# Mutating a minibinder against a Lachnospiraceae DUF1934 protein

The target is a DUF1934 domain-containing protein from Lachnospiraceae.

Target sequence: MKVKMTMHTRQKYDGDLDSFVLEHSGVLMQRGEQFLLSYFQEGVHHGMKLYPTEGRLEIIRNWKEEEKLLYEGGVRWKVDYETEVGVLPLEFDTAEVDFRNVDFSRGQGEIRLYYTLFQFGQKVAETELSIAISPYSE

Starting binder: EREREREREELAEIFSLLQKLLERLLRNRPKGRRGRRRRRRIIRHILRVFTKFMQTGDPRALFEVGKVLS

This is the structural model for those sequences.
């Protein structure tokens, strides 16, 4: 199923609020109790594995499972993401992944992630990521 | 292709500079109110750019930092 995706990020650092929006097109597929959302940007493939029953979301870029971003409530995740411009060390602690407002059978709704970003072992930002999906109109 | 290679090299330099600057800013707290406000603004912008890069895999987000450093 083709879907349109809108990723709305809200961040708080030291009392300052910031937000931005990114839009993509992708393909939503079902594999039993889990879902796969695939999208492609600037030569980079992104695969989102969605585990609604477990409150877990994983992002895998360029088929590199060892560099995945794992979001799950109560889990602190650390990974060194290798890019063509250098290594991006990522560390974040996820409070919740909320699937209550998405209907995967219709490819419609909103997934919300709430996590705290760390840099150099130090808490730097509280982040809310909203992923809104809708059927791609013909 | 040579243009893409030059762009990649420039982005790699920006990335390295931003990581070093972020570490320095996080470790150091200026004494003046004006200095603390500038530090906070710069850190926020670096975090925004890194978060965009994290979400897209597109290093061109790094170019957005230029106006904060000028």
């Amino acid at each position: 199923m083709k879907v349109k995706m809108t990723m709305h990020t809200r961040q708080k650092y030291d009392g300052d609020l910031d937000s931005f929006v990114l839009e993509h097109s992708g393909v939503l597929m079902q594999r039993g109790e889990q879902f796969l959302l695939s999208y492609f940007q600037e030569g980079v493939h992104h695969g989102m594995k969605l585990y609604p029953t477990e409150g877990r979301l994983e992002i895998i870029r360029n088929w590199k499972e060892e560099e995945k971003l794992l979001y799950e409530g109560g889990v602190r995740w650390k990974v060194d993401y290798e890019t063509e411009v250098g290594v991006l060390p990522l560390e974040f602690d996820t409070a919740e992944v909320d699937f209550r407002n998405v209907d995967f059978s219709r490819g419609q709704g909103e997934i919300r992630l709430y996590y705290t970003l760390f840099q150099f072992g130090q808490k730097v930002a509280e982040t809310e990521l909203s992923i809104a999906i809708s059927p791609y109109s013909e | 292709e040579r243009e893409r290679e030059r762009e990649r090299e420039e982005l790699a330099e920006i990335f390295s500079l931003l990581q070093k600057l972020l570490e320095r800013l996080l470790r150091n707290r200026p004494k003046g109110r004006r200095g603390r406000r500038r530090r906070r603004r710069i850190i926020r912008h670096i975090l925004r750019v890194f978060t965009k890069f994290m979400q897209t895999g597109d290093p061109r987000a790094l170019f957005e930092v230029g106006k904060v450093l000028s």

Every structure and binding effect described here comes from computational prediction, not from measurement.

## 1. F15S and I43M

Binding-wise, the F15S/I43M mutant is predicted to be severely impaired. In the parent, here the starting binder, F15 on helix 1 lies across target V85, G86, V87 and L88, while I43 on helix 2 rests against target Y13. The mutant cannot be placed reliably, so its contacts are unknown. A small polar serine is plausibly a poor cover for that nonpolar stretch, though I43M may contribute.

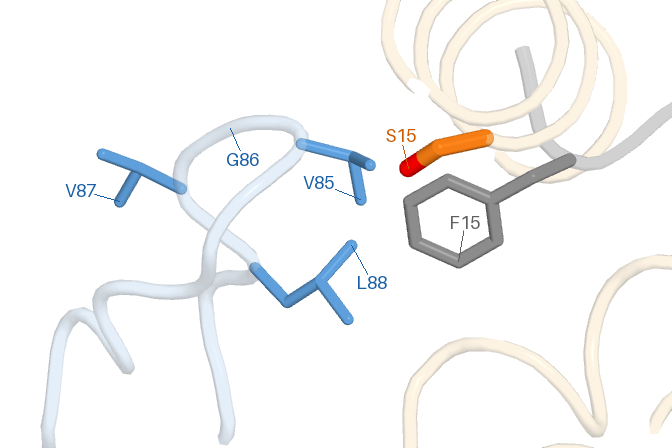
F15S beside target V85, G86, V87 and L88, with the old side chain gray, the new one orange and target residues blue. Each close-up shows one of several predicted models, with close polar atoms joined by dashes; the text follows the consensus of the predictions, so the two can differ.

## 2. F15I and R40D

For the binder carrying F15I and R40D, modelled association is disfavored relative to the parent. I15 still touches target V85 and G86 but no longer reaches V87 or L88. On helix 2, R40 forms a salt bridge with target D16; aspartate gives that up and puts a negative charge near target D14. Repulsion is a likely cost, although the two mutations cannot be separated.

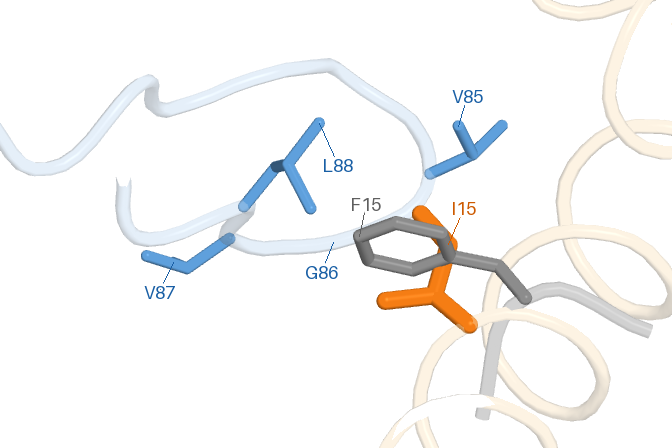
F15I with target V85, G86, V87 and L88.

## 3. E23A and R48F

With E23A and R48F, the complex is expected to form about as readily as the parent's. Alanine at 23, on helix 1, keeps the contact with target F120. F48, on helix 2, loses arginine's salt bridge to target D18 but lies along D18, S19 and F20, and its backbone hydrogen-bonds to target Q11. Aromatic packing may make up for the lost charge pair.

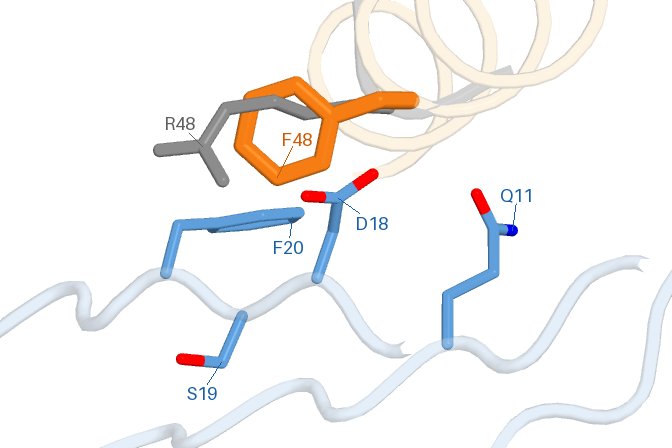
R48F with target Q11, D18, S19 and F20.

## 4. F15A and R39D

According to the prediction, the F15A/R39D mutant binds worse than the parent. Alanine makes no persistent contact with the target's V85–L88 stretch, though binder L11 now meets V85. R39, on helix 2, only grazes target Y13, and D39 has no regular partner. The missing bulk at 15 seems the larger loss, but the charge reversal could also matter near this acidic region.

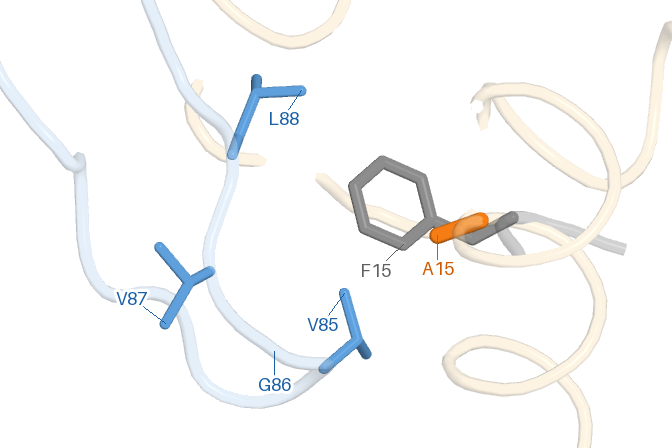
F15A with target V85, G86, V87 and L88.

## 5. L22S and E23M

Predicted binding is impaired in the L22S/E23M mutant. Binder L22, on helix 1, sits against target Q119 and F120. Serine hydrogen-bonds to Q119 but leaves F120, while M23 touches that ring just as glutamate does. I suspect that an exposed hydrogen bond is poor compensation for the leucine's hydrophobic contact.

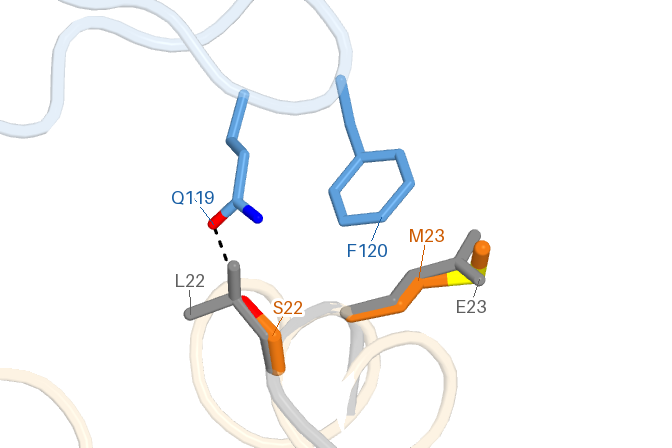
L22S and E23M with target Q119 and F120.

## 6. E23D and Q55L

For the E23D/Q55L mutant, computed association is roughly on par with the parent. D23 stays against target F120. On helix 2, replacing Q55 with leucine removes a hydrogen bond to target T9, keeps the contact with target F20, and adds one with target L22 along with a backbone hydrogen bond to target H46. This looks like an even trade of polar for nonpolar contact.

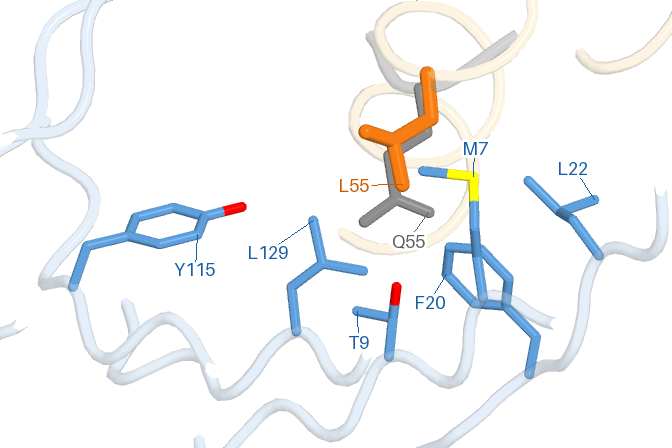
Q55L with target M7, T9, F20, L22, Y115 and L129.

## 7. F15Y and R44K

Upon F15Y and R44K, the modelled complex forms about as readily as before. Tyrosine preserves the contacts along target V85–L88 and hydrogen-bonds to the V87 backbone, while binder Q19 loses its own bond to that backbone. K44, on helix 2, stays against target D16 and D18 without arginine's salt bridge to D16. Both mutations are conservative, and their gains and losses may cancel.

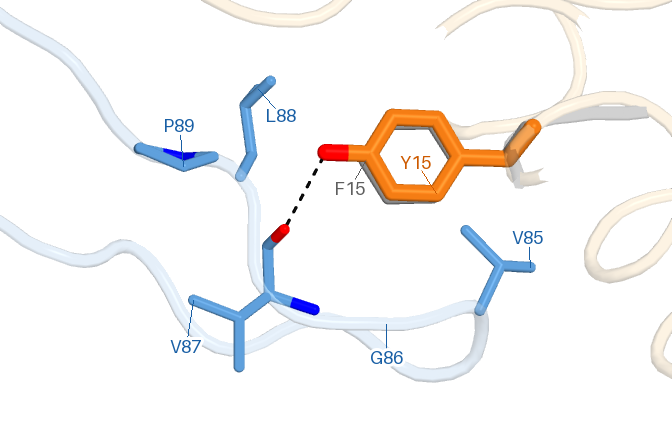
F15Y with target V85, G86, V87, L88 and P89.

## 8. R40K and Q55E

The R40K/Q55E mutant is predicted to bind better than the parent. K40 retains the contacts with target Y13, D14 and D16, including the D16 salt bridge, and adds a hydrogen bond to the D14 backbone. E55 keeps the hydrogen bond to target T9 and the contact with F20, and also reaches target L129. Each preserves an interaction pattern and extends it, so either could be responsible. This mutant becomes the parent.

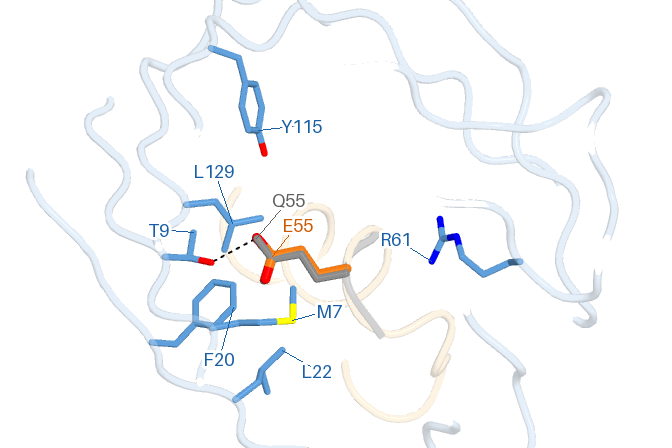
Q55E with target M7, T9, F20, L22, R61, Y115 and L129.

## 9. L22D and M54Y

Binding-wise, the L22D/M54Y mutant is computed to be badly impaired. In the parent, binder L22 meets target Q119 and F120, while M54 on helix 2 nestles against target L69 and L90, its backbone hydrogen-bonded to target R61. No dependable arrangement emerges for the mutant. A carboxylate beside F120 could be costly, as could a rigid ring in place of flexible methionine.

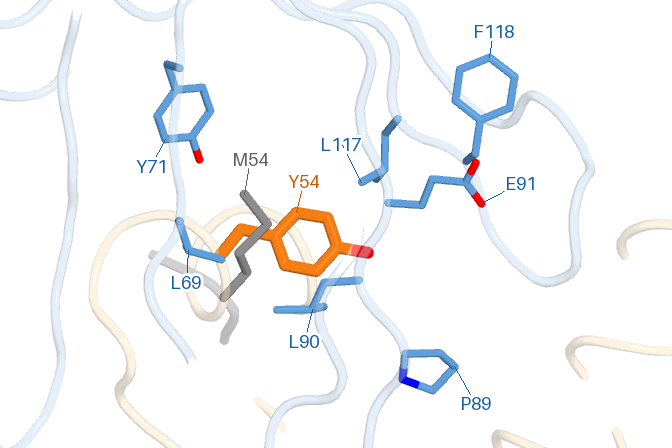
M54Y with target L69, Y71, P89, L90, E91, L117 and F118.

## 10. R48F and T56S

For the binder carrying R48F and T56S, predicted association is less favorable than the parent's. F48 again exchanges the salt bridge to target D18 for packing along D18, S19 and F20. S56, at the end of helix 2, still touches target L22 and Q41 but lacks threonine's backbone hydrogen bond to target H46. Since R48F is tolerated in mutant 3, suspicion falls on T56S, though both the parent and the accompanying mutation differ.

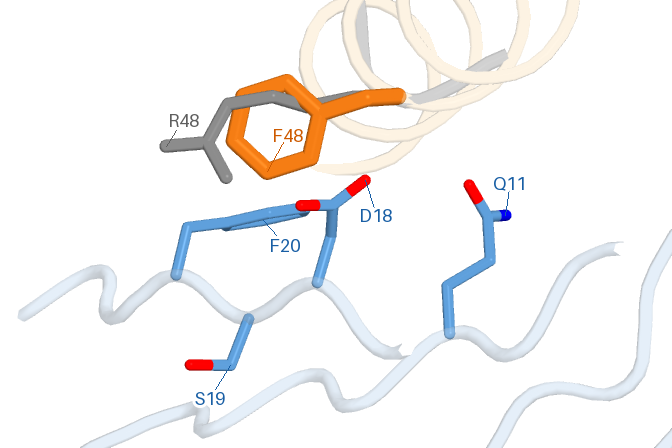
R48F with target Q11, D18, S19 and F20.

## 11. F15I and R44E

With F15I and R44E, the complex is expected to form far less readily, and the binder's position becomes too uncertain to read contacts. The parent's F15 covers target V85–L88, and its R44 pairs with target D16. Glutamate would replace that attraction with repulsion. F15I also appears in mutant 2, so its share of the damage remains open.

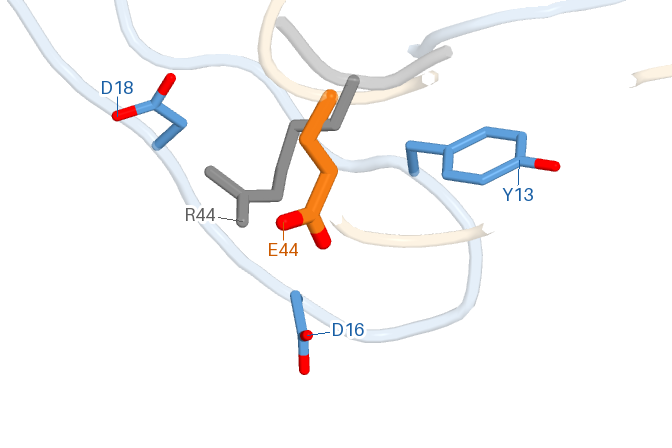
R44E with target Y13, D16 and D18.

## 12. R44H and P59N

According to the prediction, the R44H/P59N mutant binds far worse than the parent. Histidine is shorter than arginine and mostly uncharged, making it an unlikely salt-bridge partner for target D16. P59 opens helix 3 against target E84 and V85, and asparagine would remove both its nonpolar ring and its backbone restraint. Without a trustworthy model of the complex, both explanations are inferences.

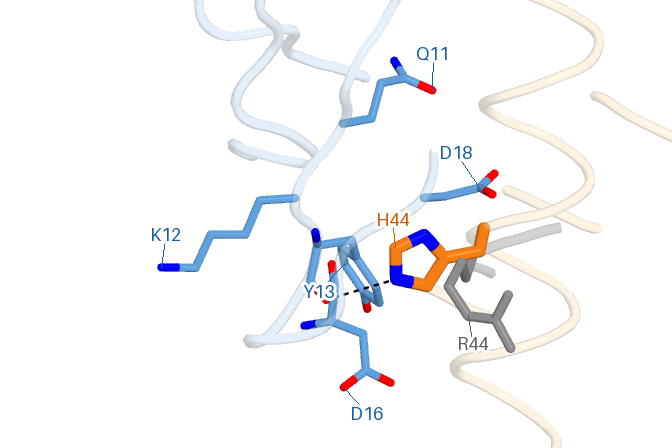
R44H with target Q11, K12, Y13, D16 and D18.

## 13. F15L and L47V

Predicted binding is improved in the F15L/L47V mutant. L15 touches target V85 and G86, giving up V87 and L88. V47, on helix 2, keeps target V124 but leaves Y13. Elsewhere, binder L26 gains target Q119 and binder P59 loses target E84. The contacts do not explain the gain, especially as I15 has the same partners in mutant 2, but the ring at 15 is evidently dispensable here. Both mutations are carried into the new parent.

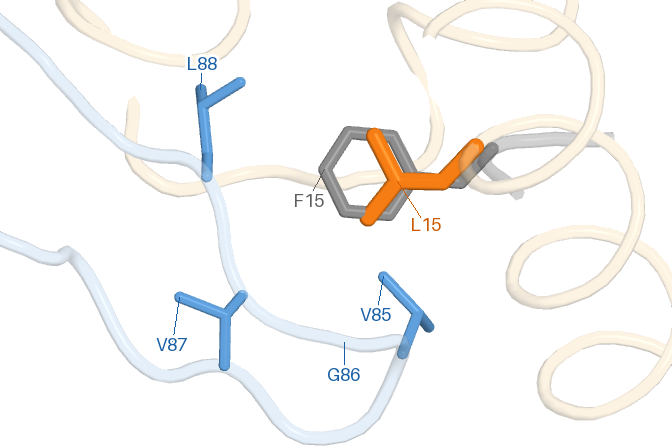
F15L with target V85, G86, V87 and L88.

## 14. L22F and K52P

For the L22F/K52P mutant, modelled association is strongly disfavored relative to the parent, and no convincing placement is found. Phenylalanine adds bulk where binder L22 meets target Q119 and F120. K52 lies against target F20 from within helix 2, where proline would break a helical hydrogen bond. Distorting that helix could suffice, so this says little about F22 alone.

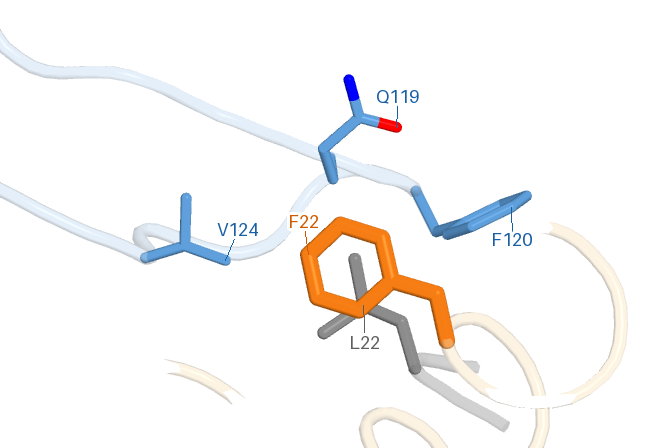
L22F with target Q119, F120 and V124.

## 15. K40F and T51N

Upon K40F and T51N, the computed complex forms much less readily. F40 touches only target D14, losing Y13, the D16 salt bridge and the hydrogen bond to the D14 backbone. Binder R44 also loses its salt bridge to target D18. N51, on helix 2, keeps threonine's hydrogen bond to target Q11 and adds one to Y115, while exchanging target F20 for L117. The weakened charge pairing is the likelier cause, though T51N is not cleared.

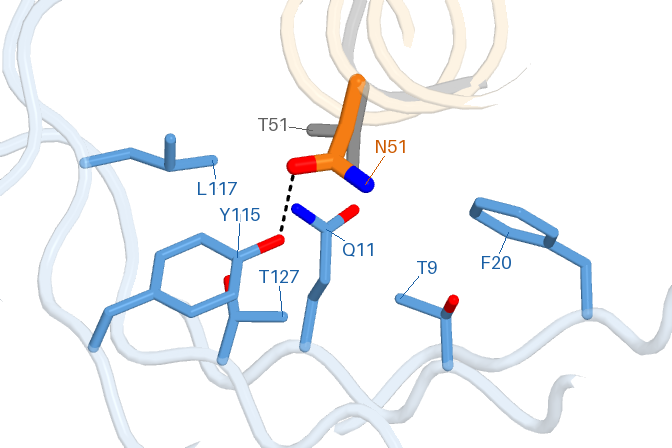
T51N with target T9, Q11, F20, Y115, L117 and T127.

## 16. E23Y and L26F

The E23Y/L26F mutant is predicted to bind worse than the parent, which is retained. Y23 keeps the contact with target F120. F26, on helix 1, meets target Q119, F120, Q122 and V124 but lacks leucine's backbone hydrogen bond to Q122. The added rings may crowd this region, though the contacts offer only a weak explanation.

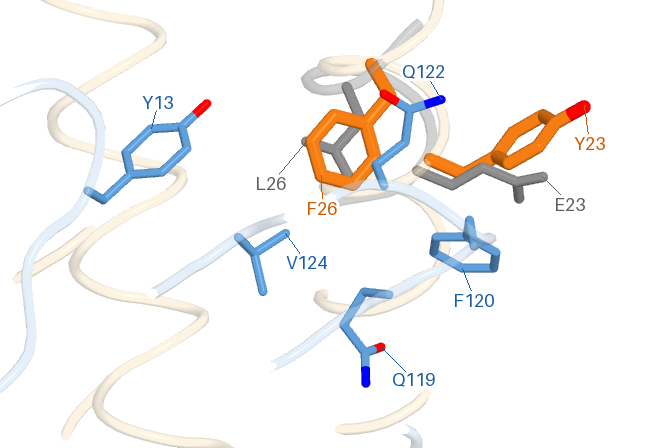
L26F and E23Y with target Y13, Q119, F120, Q122 and V124.

## What this target wants from a binder

The best design is mutant 13, which carries F15L, R40K, L47V and Q55E. It has a confidently modelled interface and is predicted to bind far better than the starting binder.

Final binder: EREREREREELAEILSLLQKLLERLLRNRPKGRRGRRRRKRIIRHIVRVFTKFMETGDPRALFEVGKVLS

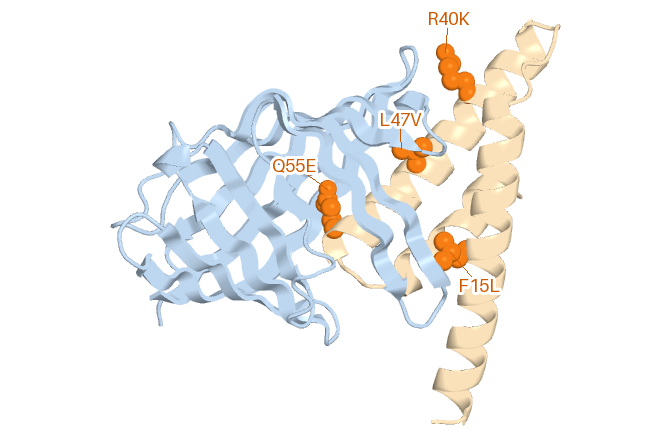
The whole final complex, with the target pale blue, the binder pale orange and side chains that differ from the start as orange spheres.

The predictions favor positive charge on helix 2 facing target D14, D16 and D18, supplied by K40, R44 and R48. Lysine or arginine serves at 40 and 44, while 48 can accept phenylalanine in at least one setting. Further along, the best design hydrogen-bonds T51 to target Q11 and E55 to target T9, with T56 holding a backbone bond to target H46. Its nonpolar contacts include V47 against target V124, F53 against target Y81, T83, V85 and L88, and M54 against target L69, L90, F92 and Y115.

On helix 1, the predictions favor a substantial hydrophobic side chain at 15 beside target V85, with leucine, phenylalanine and tyrosine all workable, and leucines at 22 and 26 around target F120. Position 23 appears more forgiving, accepting alanine or aspartate.

They argue against acidic or uncharged residues at 40 and 44, very small residues at 15, polar residues at 22, proline inside helix 2, and larger rings at 22, 26 or 54. Because the mutations all come in pairs, each of these preferences remains an inference.